# Tuning a minibinder against a Planctomycetota thioesterase

The target, a thioesterase from Planctomycetota: MVLPARDRARRRHRRAKTMIQTTFQPIDAAGASFKEIGMEIPEHAFHASVQVGDDGISRGVPHVNNAEYVRWIDRLAEMATDAAGFTRASMLGENRMWFVARHEIDYRGEAFEGDRLLAATWLDSWTRTTVHRATAIIDASEPRPICTAVTRWAFVNLETRRPARIPPELRAAFPAGHVKGATNP

The starting binder, 64 residues long: MEEVYSQEFEHKGRTVRIYGELVDDPETGKQYTEQYVQYDDDPNPIVLKDDEAFWKFLRELFFN

Modelled complex:
């Protein structure tokens, strides 16, 4: 019977032609799932569900490649800032641009094609011109940690060629006094 | 070797691409990104090893 092999979505030749894309869908807060495994997610965090395709699967093993999580982190950061009204295109139209200074990633567990994951991302701390963004990803079906990360972003004014002030409206998305590292410039 | 993110923009007639590759931190067991800068399609990218190098690059890029 050939159908079971084709129905498993793991066929030798599909990797050479067509990939199933991992997709991201904004969702309402999923803090209860994170809390269930001991993760405290700020109330203002952006949440998304992640449906894992086969577009980031490691060759020769069935799990997501470590490098793919960095692409997911970047996508989640973009979705979160878009939802707050600060699209990268609109910022660029004002000669402002975000630059990644550094990602630091802790791989806690493996994810596989077909998994449904929950992601949360939020600004953990900031200075006048930089932010530290935290990201957490867990399995939705059986909550367990998959990946946590901190990303440092720099905000730059392309016209003046200097660091740019982060918009007050973006900073207003954080509870004042709850952000570590931002209290002493 | 695998590029895990990139940012690209046009500046004074050149394409400037900043990209990262994953590196293991032997002291913590975590991974972090080491950044590179490529002008147009130059096969010899510049390595940005730390925050100081990153900010120096941004200042030099926009100086002229």
């Amino acid at each position: 019977m050939v159908l079971p092999a084709r129905d498993r979505a793991r066929r030798r030749h599909r990797r050479a032609k067509t990939m199933i894309q991992t997709t991201f869908q904004p969702i309402d807060a999923a803090g209860a799932s994170f809390k269930e495994i001991g993760m405290e997610i700020p109330e203002h965090a952006f949440h998304a569900s992640v449906q894992v395709g086969d577009d980031g699967i490691s060759r020769g093993v069935p799990h997501v490649n470590n490098a793919e999580y960095v692409r997911w982190i970047d996508r989640l950061a973009e979705m979160a800032t878009d939802a707050a009204g600060f699209t990268r295109a609109s910022m660029l139209g004002e000669n402002r641009m975000w630059f990644v200074a550094r990602h630091e990633i802790d791989y806690r567990g493996e994810a596989f094609e077909g998994d449904r994951l929950l992601a949360a991302t939020w600004l953990d701390s900031w200075t006048r011109t930089t932010v530290h963004r935290a990201t957490a990803i867990i399995d939705a079906s059986e909550p367990r940690p998959i990946c946590t990360a901190v990303t440092r972003w720099a905000f730059v004014n392309l016209e003046t060629r200097r660091p740019a002030r982060i918009p007050p409206e973006l900073r207003a998305a954080f509870p004042a006094g709850h952000v570590k590292g931002a209290t002493n410039p | 070797m695998e590029e895990v993110y990139s940012q690209e923009f046009e500046h004074k007639g050149r394409t400037v691409r900043i990209y990262g590759e994953l590196v293991d931190d032997p002291e913590t067991g975590k991974q972090y990104t080491e950044q590179y800068v490529q002008y147009d399609d130059d096969p010899n990218p510049i390595v940005l090893k730390d925050d100081e190098a990153f900010w120096k690059f941004l200042r030099e890029l926009f100086f002229n």

The site spans a target helix carrying A67, V70 and R71, a strand running from M97 to Y107, neighbouring strand residues such as R152 and A154, and a loop around R161. The binder meets it with three strands and a helix. Its third strand pairs with the target's backbone at H103 and I105, while its own helix lies over the target's F99 and A154.

All structures and binding effects here are inferred by computation, not observed. Each trial mutates the template, meaning the best binder so far, and is compared with it.

## Trial 1: Q35P

Q: Q35, in the binder's third strand, hydrogen-bonds to the backbone of the target's V100 and touches A101. What does proline do here?

A: It brings a predicted gain, and Q35P enters the template. P35 gives up the hydrogen bond and only grazes A101, so contacts do not explain the result. Proline may help by stiffening the backbone.

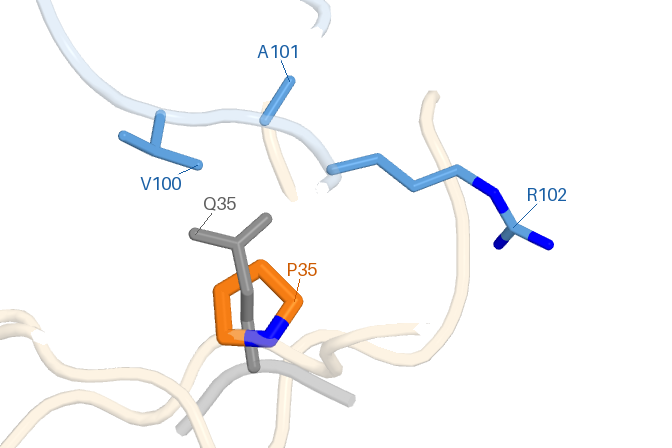
Q35P near the target's V100, A101 and R102, with the old side chain gray, the new one orange and target residues blue. In every panel, a dashed line is a polar contact in that particular model; the text counts only contacts that most of the models share.

## Trial 2: E2P, K30A, F54Y

Q: The binder's E2 touches the target's A67 and forms a salt bridge with R71. K30 lies against the target's D106, and the helical F54 against F99, V100, A101 and A154. What if all three change?

A: The predicted loss is large, and the template stays. No reliable pose emerges. Removing two charges and adding a hydroxyl at a nonpolar contact could each matter.

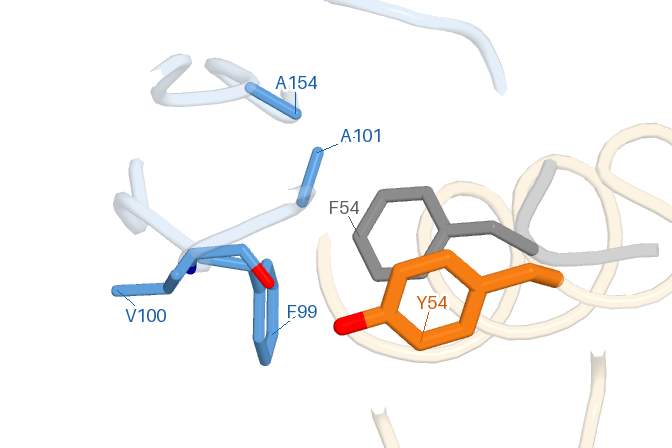
F54Y, overlaid on the template's pose, with the target's F99, V100, A101 and A154.

## Trial 3: E21R, E34R, W55M

Q: The binder's strand residues E21 and E34 make no steady target contact, while its helical W55 covers the target's T130, A154, V156 and P163. How do two charge reversals and a slimmer side chain fare?

A: Together they give a predicted gain and are carried forward. M55 touches only A154, neither arginine settles on the target, and the binder's F63 stops leaning on the target's R161. Flexible methionine may fit more easily, but the altered charge could also contribute.

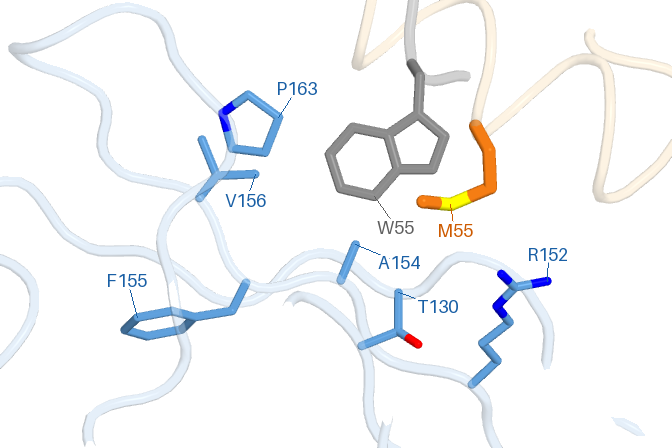
W55M among the target's T130, R152, A154, V156 and P163.

## Trial 4: P45I, K49P

Q: P45 and K49 are binder loop residues without steady target contacts. What follows from removing one proline and adding another?

A: A predicted gain follows, and both join the template. Neither new residue engages the target, so any benefit is probably indirect, perhaps through the loop's shape.

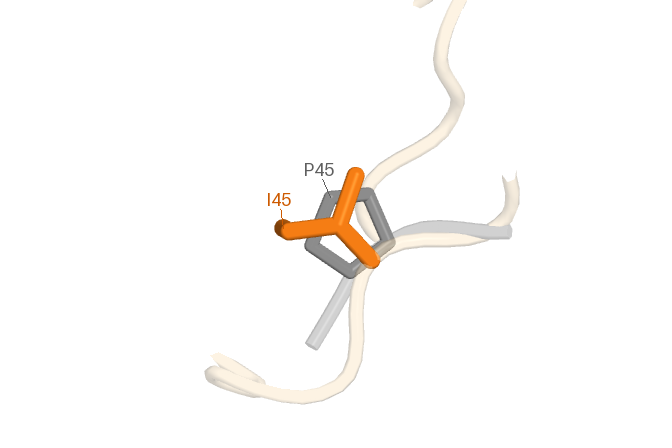
P45I, with no target residue close enough to draw.

## Trial 5: F9H, Q31M

Q: F9, in the binder's first strand, rests on the target's F99. Q31, in the third, pairs with the target's I105 backbone and both touches and hydrogen-bonds to Y107. What do histidine and methionine do?

A: They produce a predicted loss and are dropped. H9 reaches M97 as well as F99. M31 keeps the backbone pairing and still touches Y107, but loses the hydrogen bond to it. That missing bond, or a more polar ring beside F99, may be responsible.

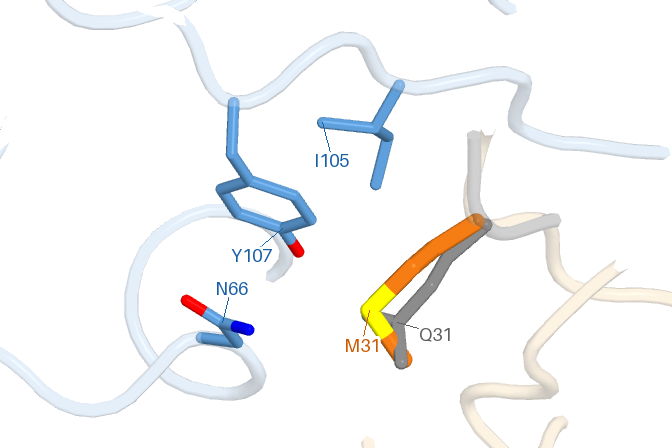
Q31M beside the target's N66, I105 and Y107.

## Trial 6: F54Y, R59Q

Q: In the binder's helix, F54 contacts the target's F99, V100 and A101, while R59 has no steady partner. What happens with tyrosine and glutamine?

A: The pair is set aside after a large predicted loss. Y54 hydrogen-bonds to the V100 backbone but loses contact with F99, and Q59 finds no partner. The new bond may be poor compensation for the lost aromatic packing.

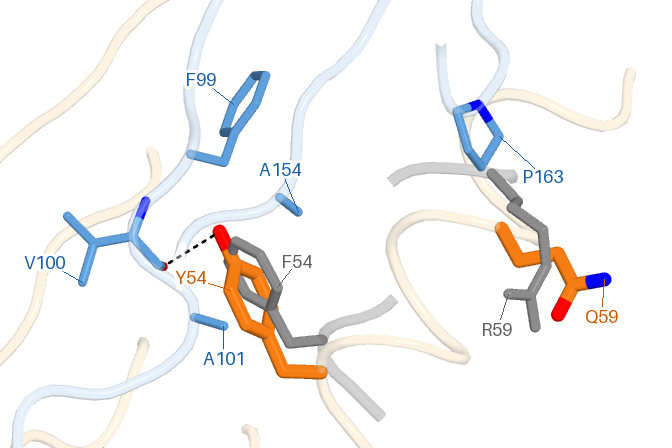
F54Y and R59Q with the target's F99, V100, A101, A154 and P163.

## Trial 7: E3A, L22F

Q: The binder's loop residue E3 makes a backbone hydrogen bond to the target's R71, and L22, in its second strand, sits against the target's A67 and V70. What comes of shrinking one and enlarging the other?

A: A large predicted loss leaves the template unchanged. F22 adds contact with N66, but A3 disengages, and the binder's E2 loses its salt bridge to R71. The bulkier ring may displace the binder's N-terminus, or removing the acid may loosen it.

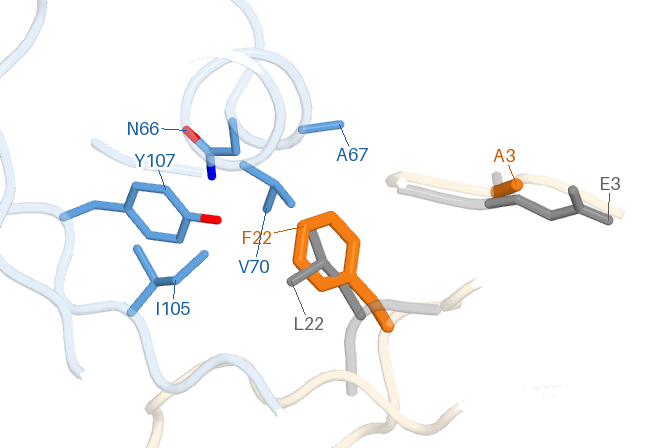
L22F and E3A with the target's N66, A67, V70, I105 and Y107.

## Trial 8: E2Q, F62Y

Q: The binder's E2 touches the target's A67 and pairs with R71. Its helical F62 contacts the target's F99, V156, L158 and R161. How are two conservative mutations received?

A: The result is a predicted loss, and neither is kept. Neutral Q2 merely brushes R71 and its neighbours. Y62 keeps V156 and R161 and adds R162, but leaves F99 and L158. Either the lost salt bridge or the reduced nonpolar contact could account for it.

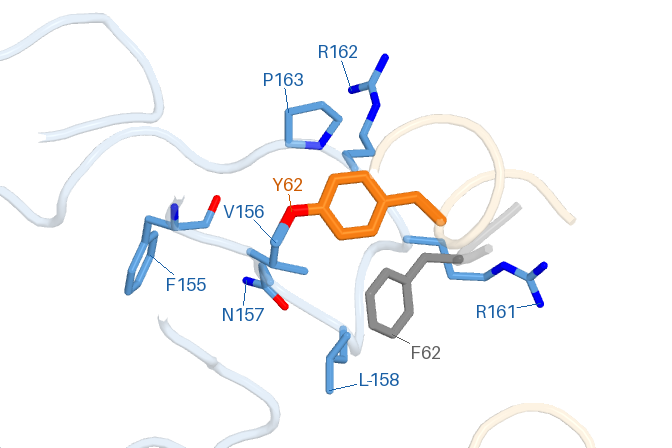
F62Y near the target's V156, L158, R161, R162 and P163.

## Trial 9: M55R, L58M

Q: On the binder's helix, M55 now touches the target's T130 and A154, and L58 touches F99. What do arginine and methionine offer?

A: They are discarded with a predicted loss. M58 still meets F99, but R55 has no steady contact, and the binder's F54 slips off F99 and V100. A positive charge may suit this largely nonpolar patch poorly, especially with the target's R152 nearby.

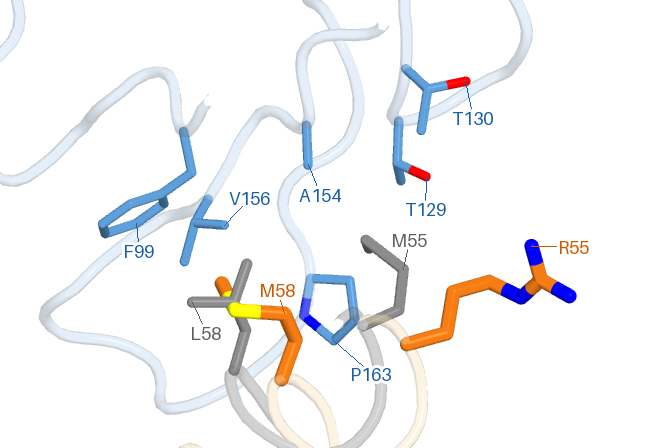
L58M and M55R with the target's F99, T130, A154, V156 and P163.

## Trial 10: Q31H, M55S

Q: The binder's Q31 bonds to the target's I105 backbone and Y107, while M55 lies against the target's T130 and A154. How do histidine and serine compare?

A: This too is a predicted loss, so the template holds. H31 retains the backbone pairing but, like methionine, touches Y107 without hydrogen-bonding to it. S55 loses both contacts, probably because it is too short. Either change could be costly.

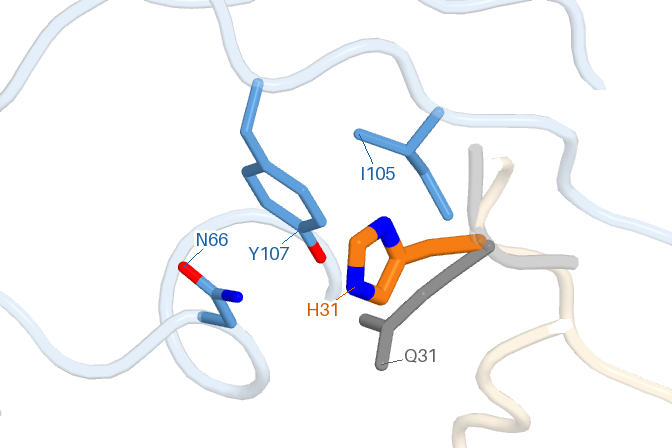
Q31H beside the target's N66, I105 and Y107.

## Trial 11: Y19W, D40G

Q: Neither Y19, in the binder's second strand, nor D40, in a loop, steadily touches the target. What do a larger ring and a glycine do?

A: They yield a predicted gain and become part of the template. Both remain off the interface, though the binder's D51 now touches the target's A101. A subtle adjustment of the fold is plausible, but the contacts say little about why.

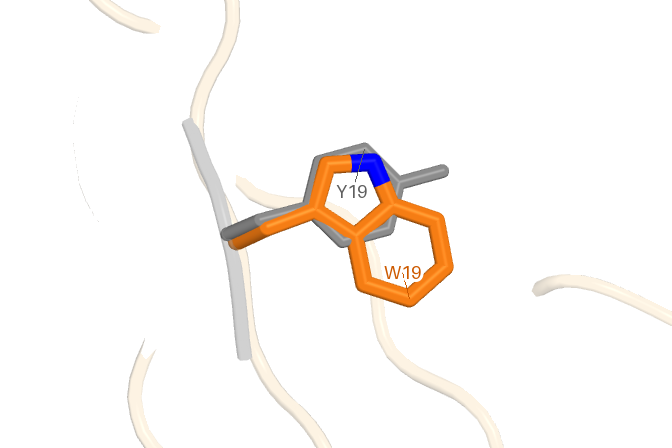
Y19W, with no target residue within drawing range.

## Trial 12: Y5D, F54R, F63Y

Q: The binder's Y5 lies against the target's V100 and H103, F54 against F99, V100 and A101, and F63 against R161, R162 and P163. What if all three become more polar?

A: The predicted loss is large, with no dependable pose, and the mutations are rejected. Placing charges against nonpolar surface probably costs both packing and hydration, though no single mutation can be blamed.

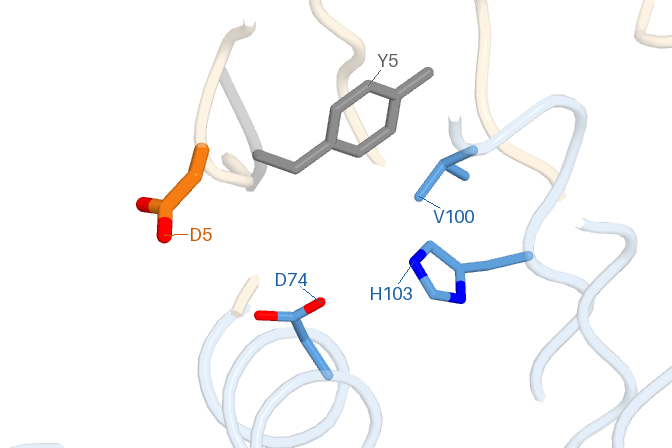
Y5D, superimposed on the template's pose, with the target's D74, V100 and H103.

## Trial 13: F9I, F54Y

Q: The binder's F9 and F54 both contact the target's F99, and F54 also meets V100 and A101. How do isoleucine and tyrosine fare together?

A: Neither is retained, as the predicted loss is large. I9 still touches F99, whereas Y54 again trades that contact for a bond to the V100 backbone. F54Y is never tested alone, but its presence in each of these large losses makes the hydroxyl a strong suspect.

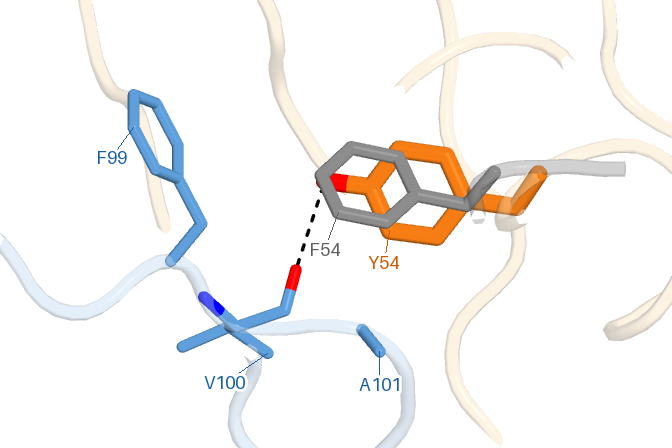
F54Y against the target's F99, V100 and A101.

## Trial 14: M55W

Q: The binder's M55 touches the target's T130 and A154. What does restoring the original tryptophan do?

A: It causes a large predicted loss, and methionine stays. No trustworthy pose is found. This single mutation shows that the present template favors methionine. Tryptophan did fit in the starting design, so its bulk may be a problem only alongside the later changes.

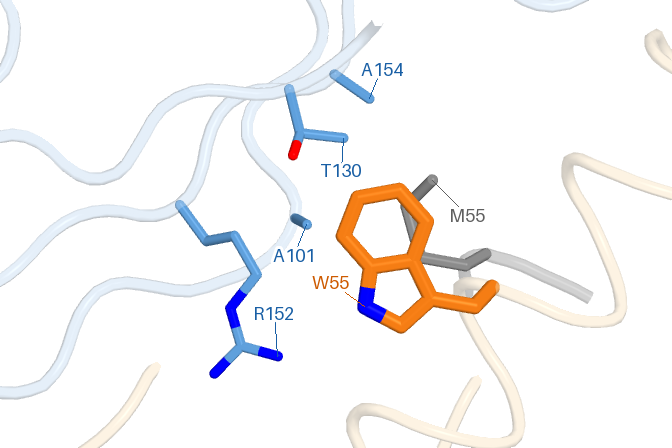
M55W with the target's A101, T130, R152 and A154.

## Trial 15: F54L, F62Q, F63H

Q: The binder's F54 covers the target's F99, V100 and A101, F62 meets F99, V156 and L158, and F63 lies along R161, R162 and P163. What happens when all three phenylalanines are replaced?

A: A large predicted loss rules out the combination, and the pose becomes uncertain. Smaller or more polar side chains probably leave the helix too little nonpolar surface to seat itself.

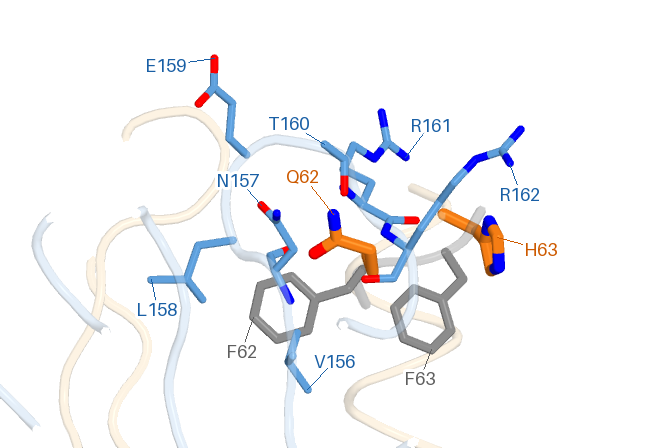
F62Q and F63H, overlaid on the template's pose, beside target residues V156 to R162.

## Trial 16: V4F

Q: V4, in the binder's first strand, sits against the target's A67 and V70. What does a phenylalanine do there?

A: On its own it brings a large predicted loss and is not adopted. F4 keeps both contacts and reaches R71, and the binder's Y5 gains the target's V70 and D74. However, the binder's E3 loses its backbone bond to R71. The ring probably pushes this segment out of place despite the added contacts.

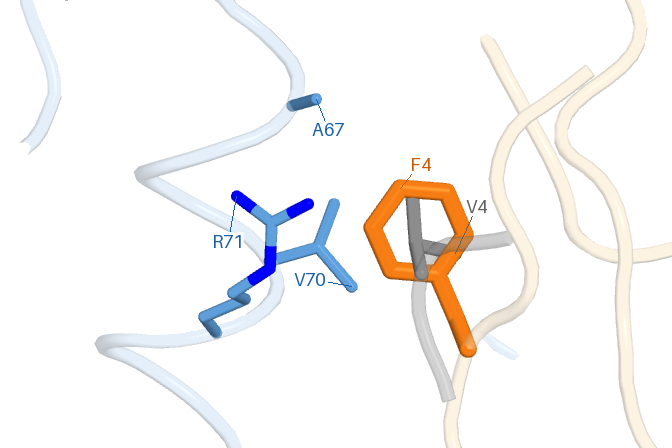
V4F beside the target's A67, V70 and R71.

## The final design and what the target favors

The best design, from trial 11, has this sequence: MEEVYSQEFEHKGRTVRIWGRLVDDPETGKQYTRPYVQYGDDPNIIVLPDDEAFMKFLRELFFN

It carries Y19W, E21R, E34R, Q35P, D40G, P45I, K49P and W55M. Its predicted gain over the start is large, and its interface is modelled with confidence.

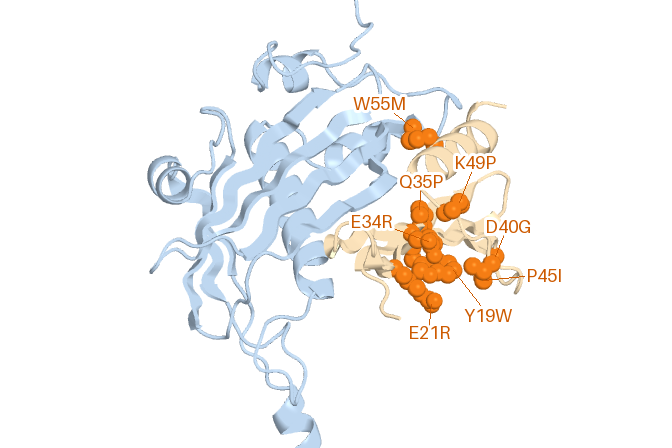
The final complex, with the target pale blue, the binder pale orange and side chains that differ from the start as orange spheres.

The predictions favor a nonpolar cluster around the target's F99, supplied by the binder's F9, I18, F54, L58 and F62, with F63 along the target's R161 loop. Binder position 54 appears to want phenylalanine, and position 55 a flexible, medium-sized nonpolar side chain such as methionine against the target's T130 and A154.

Polar contacts frame this core. The binder's Q31 and T33 pair with the target's backbone, and glutamine at 31 adds a hydrogen bond to the target's Y107. Acids at binder positions 2, 51 and 52 meet the target's R71 and R152. Against the target's helix, modest aliphatic residues at binder positions 4 and 22 seem preferred.

The predictions argue against hydroxyls or charges in the nonpolar cluster, added bulk at positions 4 and 55 and possibly 22, and anything that disturbs the bonds to the target's R71. Since most retained mutations make no steady target contact, they favor preserving this interface while adjusting the scaffold behind it.